An arginine stands at one edge of this site on a GYD domain-containing protein from a Patescibacteria bacterium, its long, charged side chain bordering a helical surface rich in alanine, valine and glycine.

Target sequence: MKGIKDAPAHVEESKKAFAAVGCKMVAHYFVMGEYDAVAIVEAPSDEVLMTHMAGVGARGEIRTTTLRAFPTEEFAEMVKKLP

Starting antibody Fv: VH: QVQLVQSGAEVKKPGSSVKVSCKASGGSISKDNISWVRQAPGQGLEWMGWIVPIYGTINYAQKFQGRVIITADESSNTAYMELNSLKSEDTAVYYCAKIDDDDDDDDDYPRYYAFDIWGQGTMVTVSS VL: DIVLTQTPLSLPVSLGDQASISCRSSQSLLDSDGNTYLHWYLQKPGQSPKLLIYKVSNRHSGVPDRFSGSGSGTDFTLKISRVEAEDLGVYFCSQVTKALTYTFGAGTKLELK

Co-folded model of the target and the binder:
Amino acid sequence: MKGIKDAPAHVEESKKAFAAVGCKMVAHYFVMGEYDAVAIVEAPSDEVLMTHMAGVGARGEIRTTTLRAFPTEEFAEMVKKLP
Amino acid sequence: QVQLVQSGAEVKKPGSSVKVSCKASGGSISKDNISWVRQAPGQGLEWMGWIVPIYGTINYAQKFQGRVIITADESSNTAYMELNSLKSEDTAVYYCAKIDDDDDDDDDYPRYYAFDIWGQGTMVTVSS
Amino acid sequence: DIVLTQTPLSLPVSLGDQASISCRSSQSLLDSDGNTYLHWYLQKPGQSPKLLIYKVSNRHSGVPDRFSGSGSGTDFTLKISRVEAEDLGVYFCSQVTKALTYTFGAGTKLELK
């Protein structure tokens, strides 16, 4: 665990870096278990987000796993298209 | 407040490359968006691309994709723009510019994504 | 790409006149967040551009209140209530997309008659 006392400041740094590329961190949680934190990010495209996350990973300071998420209302609209 | 100082004017031959530097003082550019904008003589402004240095995130304008390389060096607090395969129509003043800062840690003050700080410009002349 | 069309391209004035500059976008600039990321810059002769108005109508720090911006959707206007000598130069409108791609209008040159 790298600098747990500095962890809240790293969240603010991350928010600024996301904003600089047009993304918005809408939520962040420190969590217990297999992962140390979870963030919810809105991005203008999957490409912008994944390019940014590749840069994050390339620094070797943080390991990330990225999931494509759909708000419940969007998912509900998607399932209306099923036969 | 951050200030941006660019490298000096350059005269280049067609087919060559130019690399313009943009050094910041008064603050780190690591988390900033640094854009490059050019202006041909008597013409308007043309956005070329940007970099956010901390993660090396880059976005190039479609017109310059394949010819422009934007980089940054965090240790020297300097961004760079390299334009390859120069033509006479690349004669222009090249500016670096920074978008507005977030209001520190205050989420109630979102960015408006305008260029609020500009370098002094670098004249690049391409002639045979 | 979003195209910004400025009119007029040249605006001759006398000092003290009211001036009005139009910027029209090829598509609506209203973002899903309710904001419109349309900005105005002034470039005085021999200088770098300077931010004048951000998000349609907000004056940047140090900009006199004789400058005002307005508009919505595709049509935007910059007005100068009383032109002063230091207002002469070229005015550019600019837009930014959610992916942070930028375009500029061709510019409007405010010059003395």

Every structure and outcome here comes from computation, and nothing has been measured. Numbering is sequential along each chain. Binder residues are marked VH or VL, and unmarked ones are the target's. Each candidate is built on the reference, the best design so far, and compared with it.

Do phenylalanine in place of VH Lys31, which rests against Glu13, and arginine in place of VL Lys98, which grazes Gly22 and Pro44, affect binding?

Result: They seem to. Predicted binding improves, and this candidate becomes the reference. The phenylalanine still meets Glu13, and the arginine settles against Pro44. Either may offer a broader packing surface.

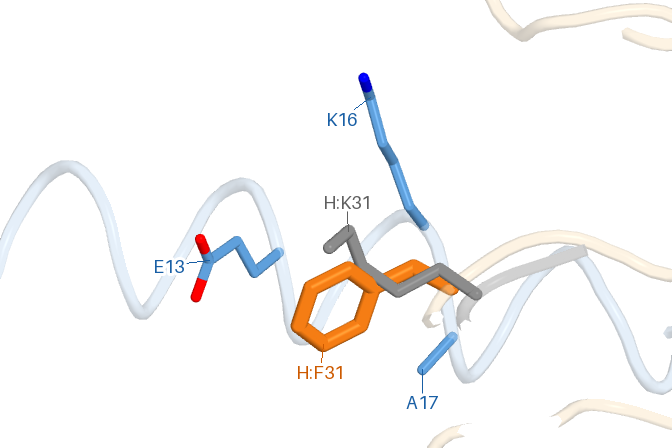
Phenylalanine (orange) in place of VH Lys31 (gray), with target Glu13, Lys16 and Ala17 (blue). Dashes in these pictures mark polar contacts in a single prediction; the text goes by what most predictions agree on, which may be fewer bonds.

What happens to affinity with threonine in place of VH Ile58, which has no lasting contact, and tyrosine in place of VH Arg111, which touches Ala19 and hydrogen-bonds to its backbone?

Result: Computed affinity increases, and both mutations stay. The tyrosine touches Ala19 without that bond, while VH Asp101 gains a salt bridge to Lys16 and VH Tyr113 packs against Ala19. The benefit may come through these neighbours.

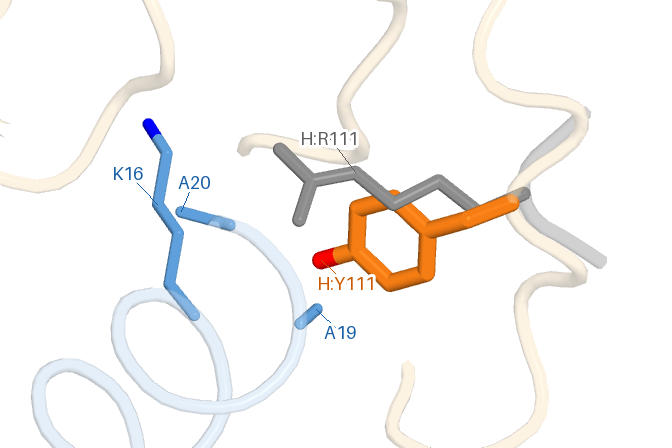
Tyrosine in place of VH Arg111, with Lys16, Ala19 and Ala20.

VH Phe31 touches Glu13 and Lys16, VH Val52 meets Ala20, and VH Tyr55 covers His52, Gly55, Val56 and Arg59. Would serine, glutamate and phenylalanine in their respective places, plus asparagine in place of the noncontacting VH Asp105, alter binding?

Result: Yes, predicted binding is far weaker, and the reference stands. No reliable pose emerges. Burying a glutamate against Ala20 is one plausible cause.

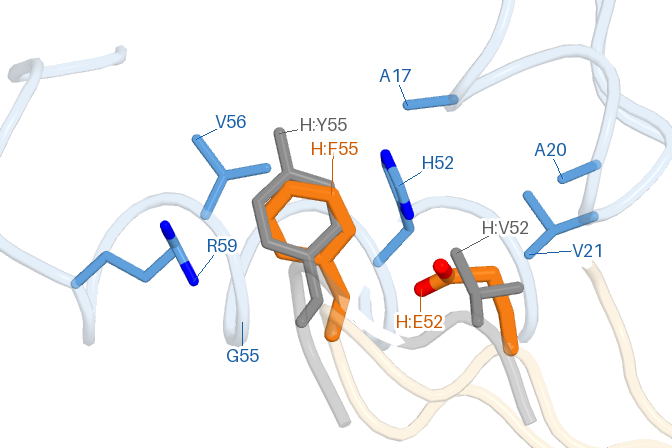
Phenylalanine in place of VH Tyr55 and glutamate in place of VH Val52, with Ala20, Val21, His52 and Arg59.

Does binding improve with threonine in place of VH Val52 (on Ala20), leucine in place of VH Tyr55 (on the His52 helix), arginine in place of VH Tyr111 (on Ala19) and isoleucine in place of VL Leu100 (on Val21 and Gly22)?

Result: No, modelled binding declines. All four positions keep their partners, but VH Asp32 and VH Asp101 lose salt bridges to Lys16, which may explain the drop.

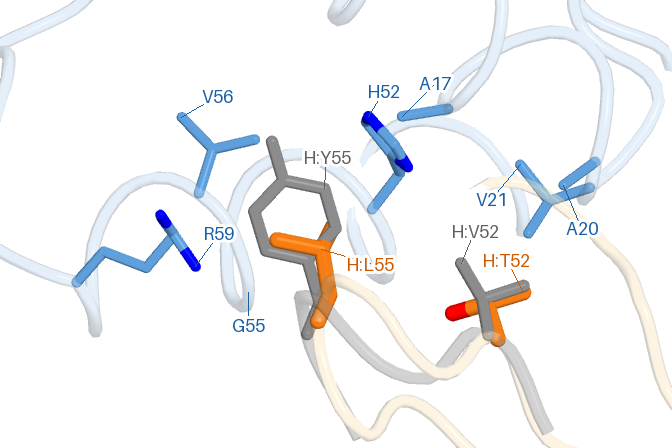
Leucine in place of VH Tyr55 and threonine in place of VH Val52, with Ala20, His52 and Arg59.

VH Ile54 holds Arg59 through packing and a backbone hydrogen bond. Does leucine in its place, with serine in place of VH Tyr55 on the His52 helix, affect binding?

Result: Apparently so. Predicted binding improves, giving a new reference. Leucine keeps both Arg59 contacts and adds Val56, serine hydrogen-bonds to His52 and touches Gly55, and VH Tyr109 reaches Lys24. The smaller serine may leave room for the leucine.

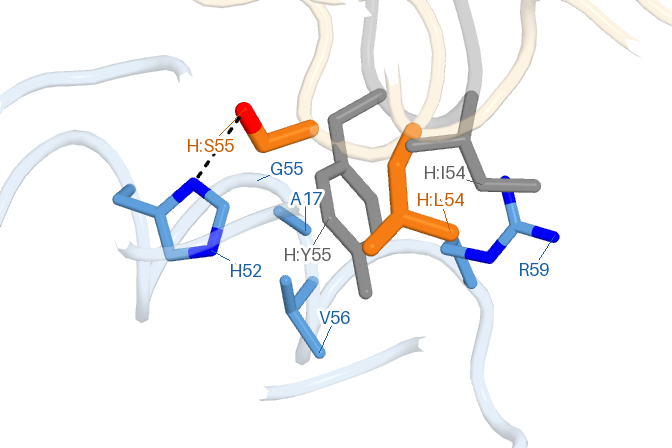
Serine in place of VH Tyr55 and leucine in place of VH Ile54, with His52, Val56 and Arg59.

How does affinity respond to tyrosine in place of both VH Phe31, which lies across Glu13, Lys16 and Ala17, and VH Ser55, the partner of His52?

Result: Computed affinity falls sharply. VH Tyr31 hydrogen-bonds to Glu13 but leaves Ala17. VH Tyr55 covers the helix again without bonding to His52, and perhaps crowds VH Leu54, which stops packing against Arg59.

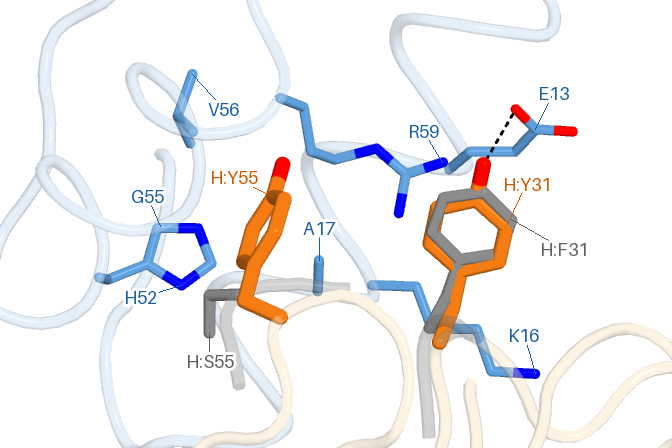
Tyrosine in place of VH Ser55 and VH Phe31, with Glu13, Ala17, His52 and Arg59.

Would binding differ with phenylalanine in place of VH Trp50 (on Val21), glutamate in place of VH Leu54 (on Val56 and Arg59), leucine in place of VH Ser55 (on His52 and Gly55) and methionine in place of the noncontacting VH Ile99?

Result: Yes, it is expected to be much weaker. The binder cannot be placed with confidence, so contacts offer no explanation.

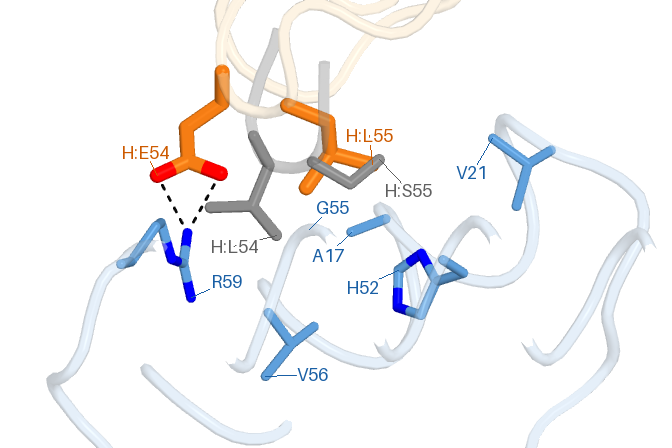
Leucine in place of VH Ser55 and glutamate in place of VH Leu54, with His52, Val56 and Arg59.

Is binding better with serine in place of VL Arg98, which only brushes Pro44, and isoleucine in place of VL Leu100, which meets Val21 and Gly22?

Result: No, predicted binding is on a par, and the reference stays. Serine makes no steady contact and isoleucine keeps both partners, so presumably little is lost or gained.

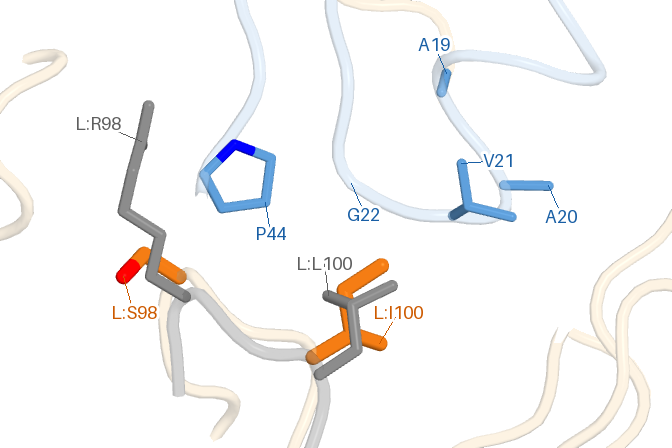
Isoleucine in place of VL Leu100 and serine in place of VL Arg98, with Val21, Gly22 and Pro44.

Is binding affected by phenylalanine in place of VH Trp50 (on Val21), glutamate in place of VH Leu54 (on Val56 and Arg59), leucine in place of VH Asp108 (grazing Lys24) and proline in place of VH Tyr109 (on Lys24)?

Result: It seems so. Modelled binding weakens greatly. Glutamate keeps Arg59 but forms no salt bridge and loses Val56. Phenylalanine only skims Ala20 and Val21, Lys24 is released, and VH Tyr113 stops packing against Ala19. These scattered losses probably add up.

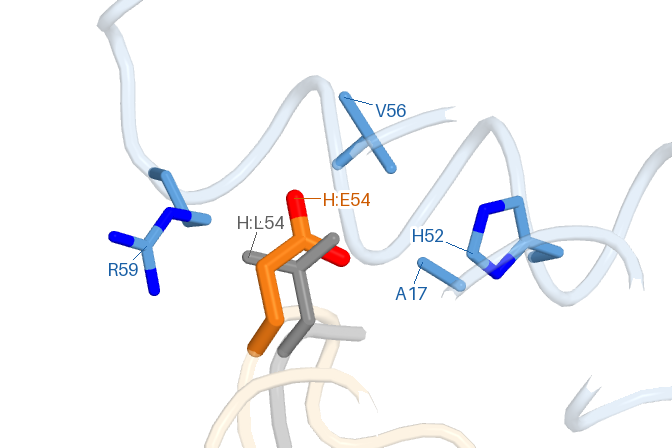
Glutamate in place of VH Leu54, with Val56 and Arg59.

What is the effect on affinity of lysine in place of VH Leu54, against Val56 and Arg59, and isoleucine in place of VH Tyr109, against Lys24?

Result: Predicted affinity drops steeply. Isoleucine keeps Lys24, but lysine gives up Val56 and brings a positive charge near Arg59. Repulsion may unsettle the loop, since VH Ser55 loses His52 and VH Val52 loses Val21.

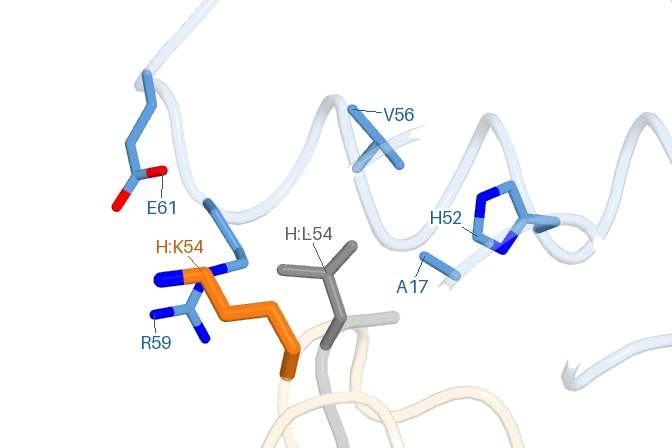
Lysine in place of VH Leu54, with His52, Val56 and Arg59.

VH Val52 sits on Ala20 and Val21, while VH Tyr113 touches Ala19 and hydrogen-bonds to its backbone. Would aspartate and glycine in their respective places change binding?

Result: Yes, computed binding is far weaker, with no trustworthy pose. A charge facing nonpolar side chains and the removal of an aromatic ring could both be costly.

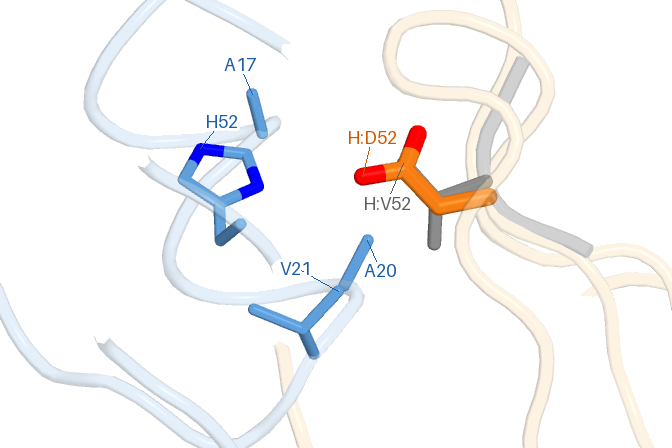
Aspartate in place of VH Val52, with Ala20 and Val21.

Do glutamate in place of VH Phe31 (on Glu13, Lys16 and Ala17) and tyrosine in place of VH Ser55 (on His52 and Gly55) improve on the reference?

Result: No, predicted binding declines severely. The glutamate touches Lys16 but sits near Glu13, which likely repels it. The tyrosine spreads widely, yet the His52 hydrogen bond and the packing of VH Leu54 against Arg59 disappear again.

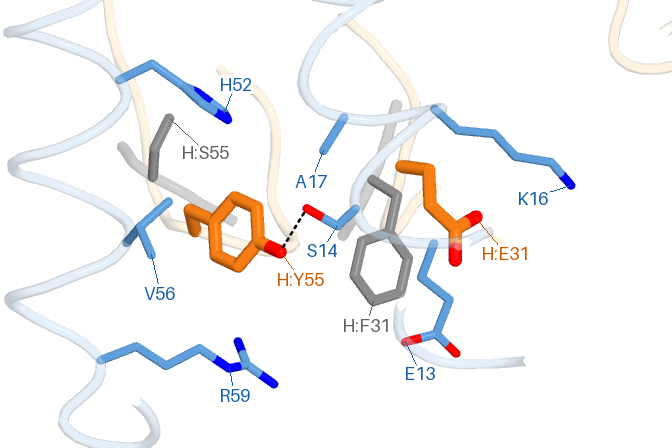
Tyrosine in place of VH Ser55 and glutamate in place of VH Phe31, with Glu13, Lys16, His52 and Arg59.

VH Asn33 touches Ala20 and hydrogen-bonds to its backbone. Does arginine in its place affect binding, alongside phenylalanine in place of VL Leu100 (on Val21 and Gly22) and, at two noncontacting positions, aspartate in place of VH Pro110 and lysine in place of VL Thr97?

Result: It appears to. Modelled binding improves, and all four mutations carry forward. Arginine preserves both Ala20 contacts. The phenylalanine has no steady partner, VH Trp50 leaves Val21 and VH Tyr109 leaves Lys24. However, VH Tyr113 reaches Gly22, VL Arg98 hydrogen-bonds to that glycine's backbone, and VL Ala99 meets Val48, suggesting a favorable reseating.

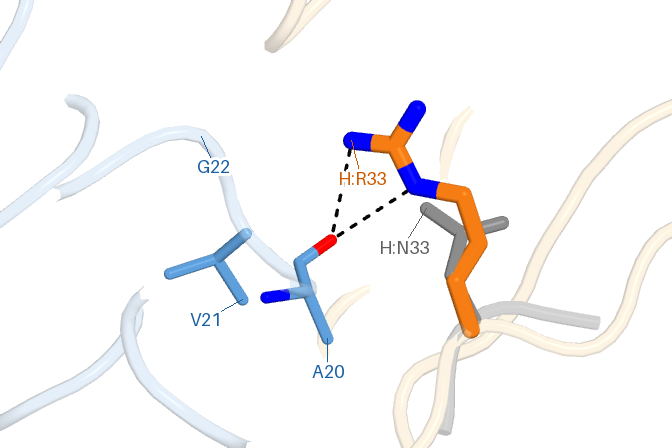
Arginine in place of VH Asn33, with Ala20, Val21 and Gly22.

How does affinity fare with tyrosine in place of VH Asp32, which grazes Ala20, and tryptophan in place of VH Tyr113, which bonds to Ala19 and touches Gly22?

Result: Computed affinity decreases greatly, although the new tyrosine hydrogen-bonds to Lys16 and contacts form elsewhere. Tryptophan lies on Ala20, and the backbone bonds to Ala19 and Gly22 vanish, probably outweighing the gains.

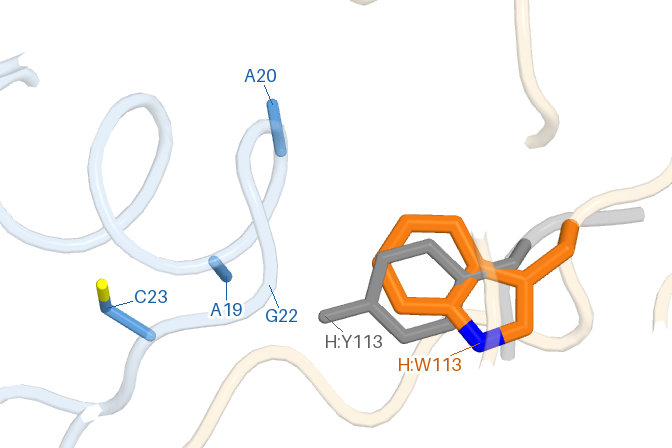
Tryptophan in place of VH Tyr113, with Ala19, Ala20 and Gly22.

Would isoleucine in place of VH Asp101, now just brushing Lys16, and phenylalanine in place of VH Tyr113, on Ala19 and Gly22, leave binding any different?

Result: Yes, it is predicted to be weaker. Isoleucine packs against Lys16, but phenylalanine hardly reaches Ala19, VL Ala99 loses Val48, and VH Asp107 approaches the like-charged Glu12. The missing tyrosine hydroxyl is a plausible contributor.

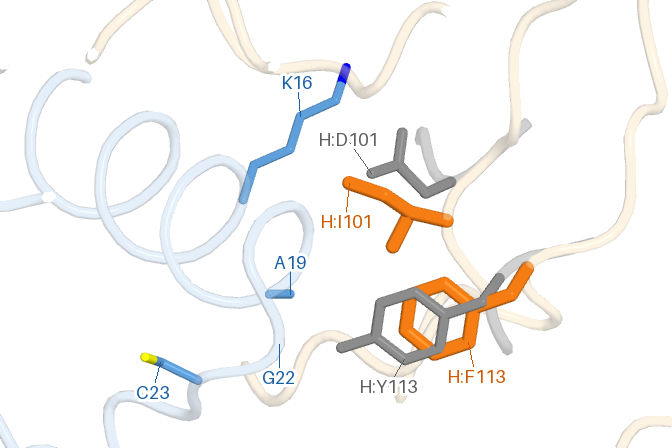
Phenylalanine in place of VH Tyr113 and isoleucine in place of VH Asp101, with Lys16, Ala19 and Gly22.

Is binding stronger with glutamate in place of VH Phe31 (on Glu13, Lys16 and Ala17) and lysine in place of VH Leu54 (on Val56 and Arg59)?

Result: No, expected binding is far poorer. The pose changes, and neither new residue holds a contact, possibly because Glu13 and Arg59 each repel a like charge.

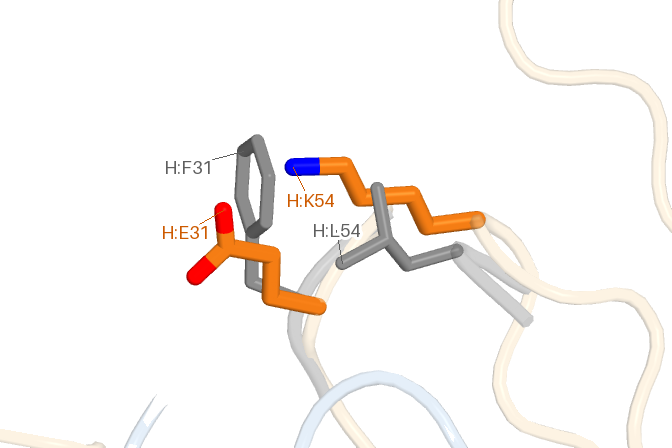
Lysine in place of VH Leu54 and glutamate in place of VH Phe31, with the old binder laid onto the new pose.

The best design is the candidate that introduces VH Arg33, and it is predicted to bind far better than the start.

Its sequence: VH: QVQLVQSGAEVKKPGSSVKVSCKASGGSISFDRISWVRQAPGQGLEWMGWIVPLSGTTNYAQKFQGRVIITADESSNTAYMELNSLKSEDTAVYYCAKIDDDDDDDDDYDYYYAFDIWGQGTMVTVSS VL: DIVLTQTPLSLPVSLGDQASISCRSSQSLLDSDGNTYLHWYLQKPGQSPKLLIYKVSNRHSGVPDRFSGSGSGTDFTLKISRVEAEDLGVYFCSQVKRAFTYTFGAGTKLELK

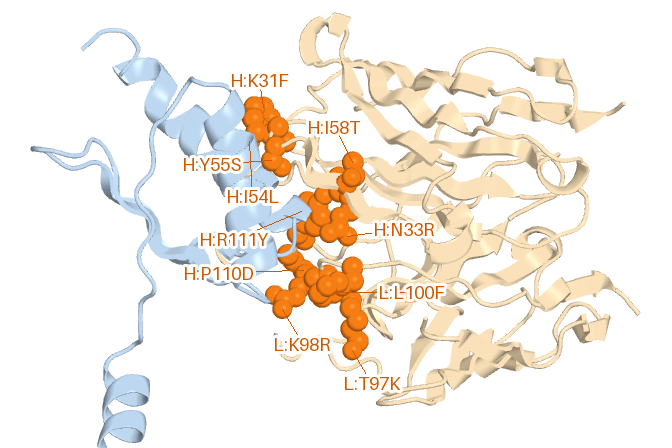
The final complex, target pale blue and binder pale orange, with side chains that differ from the start as orange spheres.

So what does this target want? The mutations all come in groups, so single-position lessons are inferences. The predictions favor nonpolar side chains at three positions: VH Phe31 across Glu13, Lys16 and Ala17, VH Val52 on Ala20 and Val21, and VH Leu54 on Val56 and Arg59. Beside them, the small VH Ser55 bonds to His52, and framework VH Glu74 pairs with Arg59. They also favor hydrogen-bond donors for the target's backbone, with VH Tyr113 at Ala19, VH Arg33 at Ala20 and VL Arg98 at Gly22, supported by aromatic packing from VH Tyr109 and VH Tyr111.

They disfavor candidates with glutamate at VH position 31, an acid at VH position 52, either charge at VH position 54, a bulky replacement for VH Ser55 beside VH Leu54, or glycine, phenylalanine or tryptophan in place of VH Tyr113.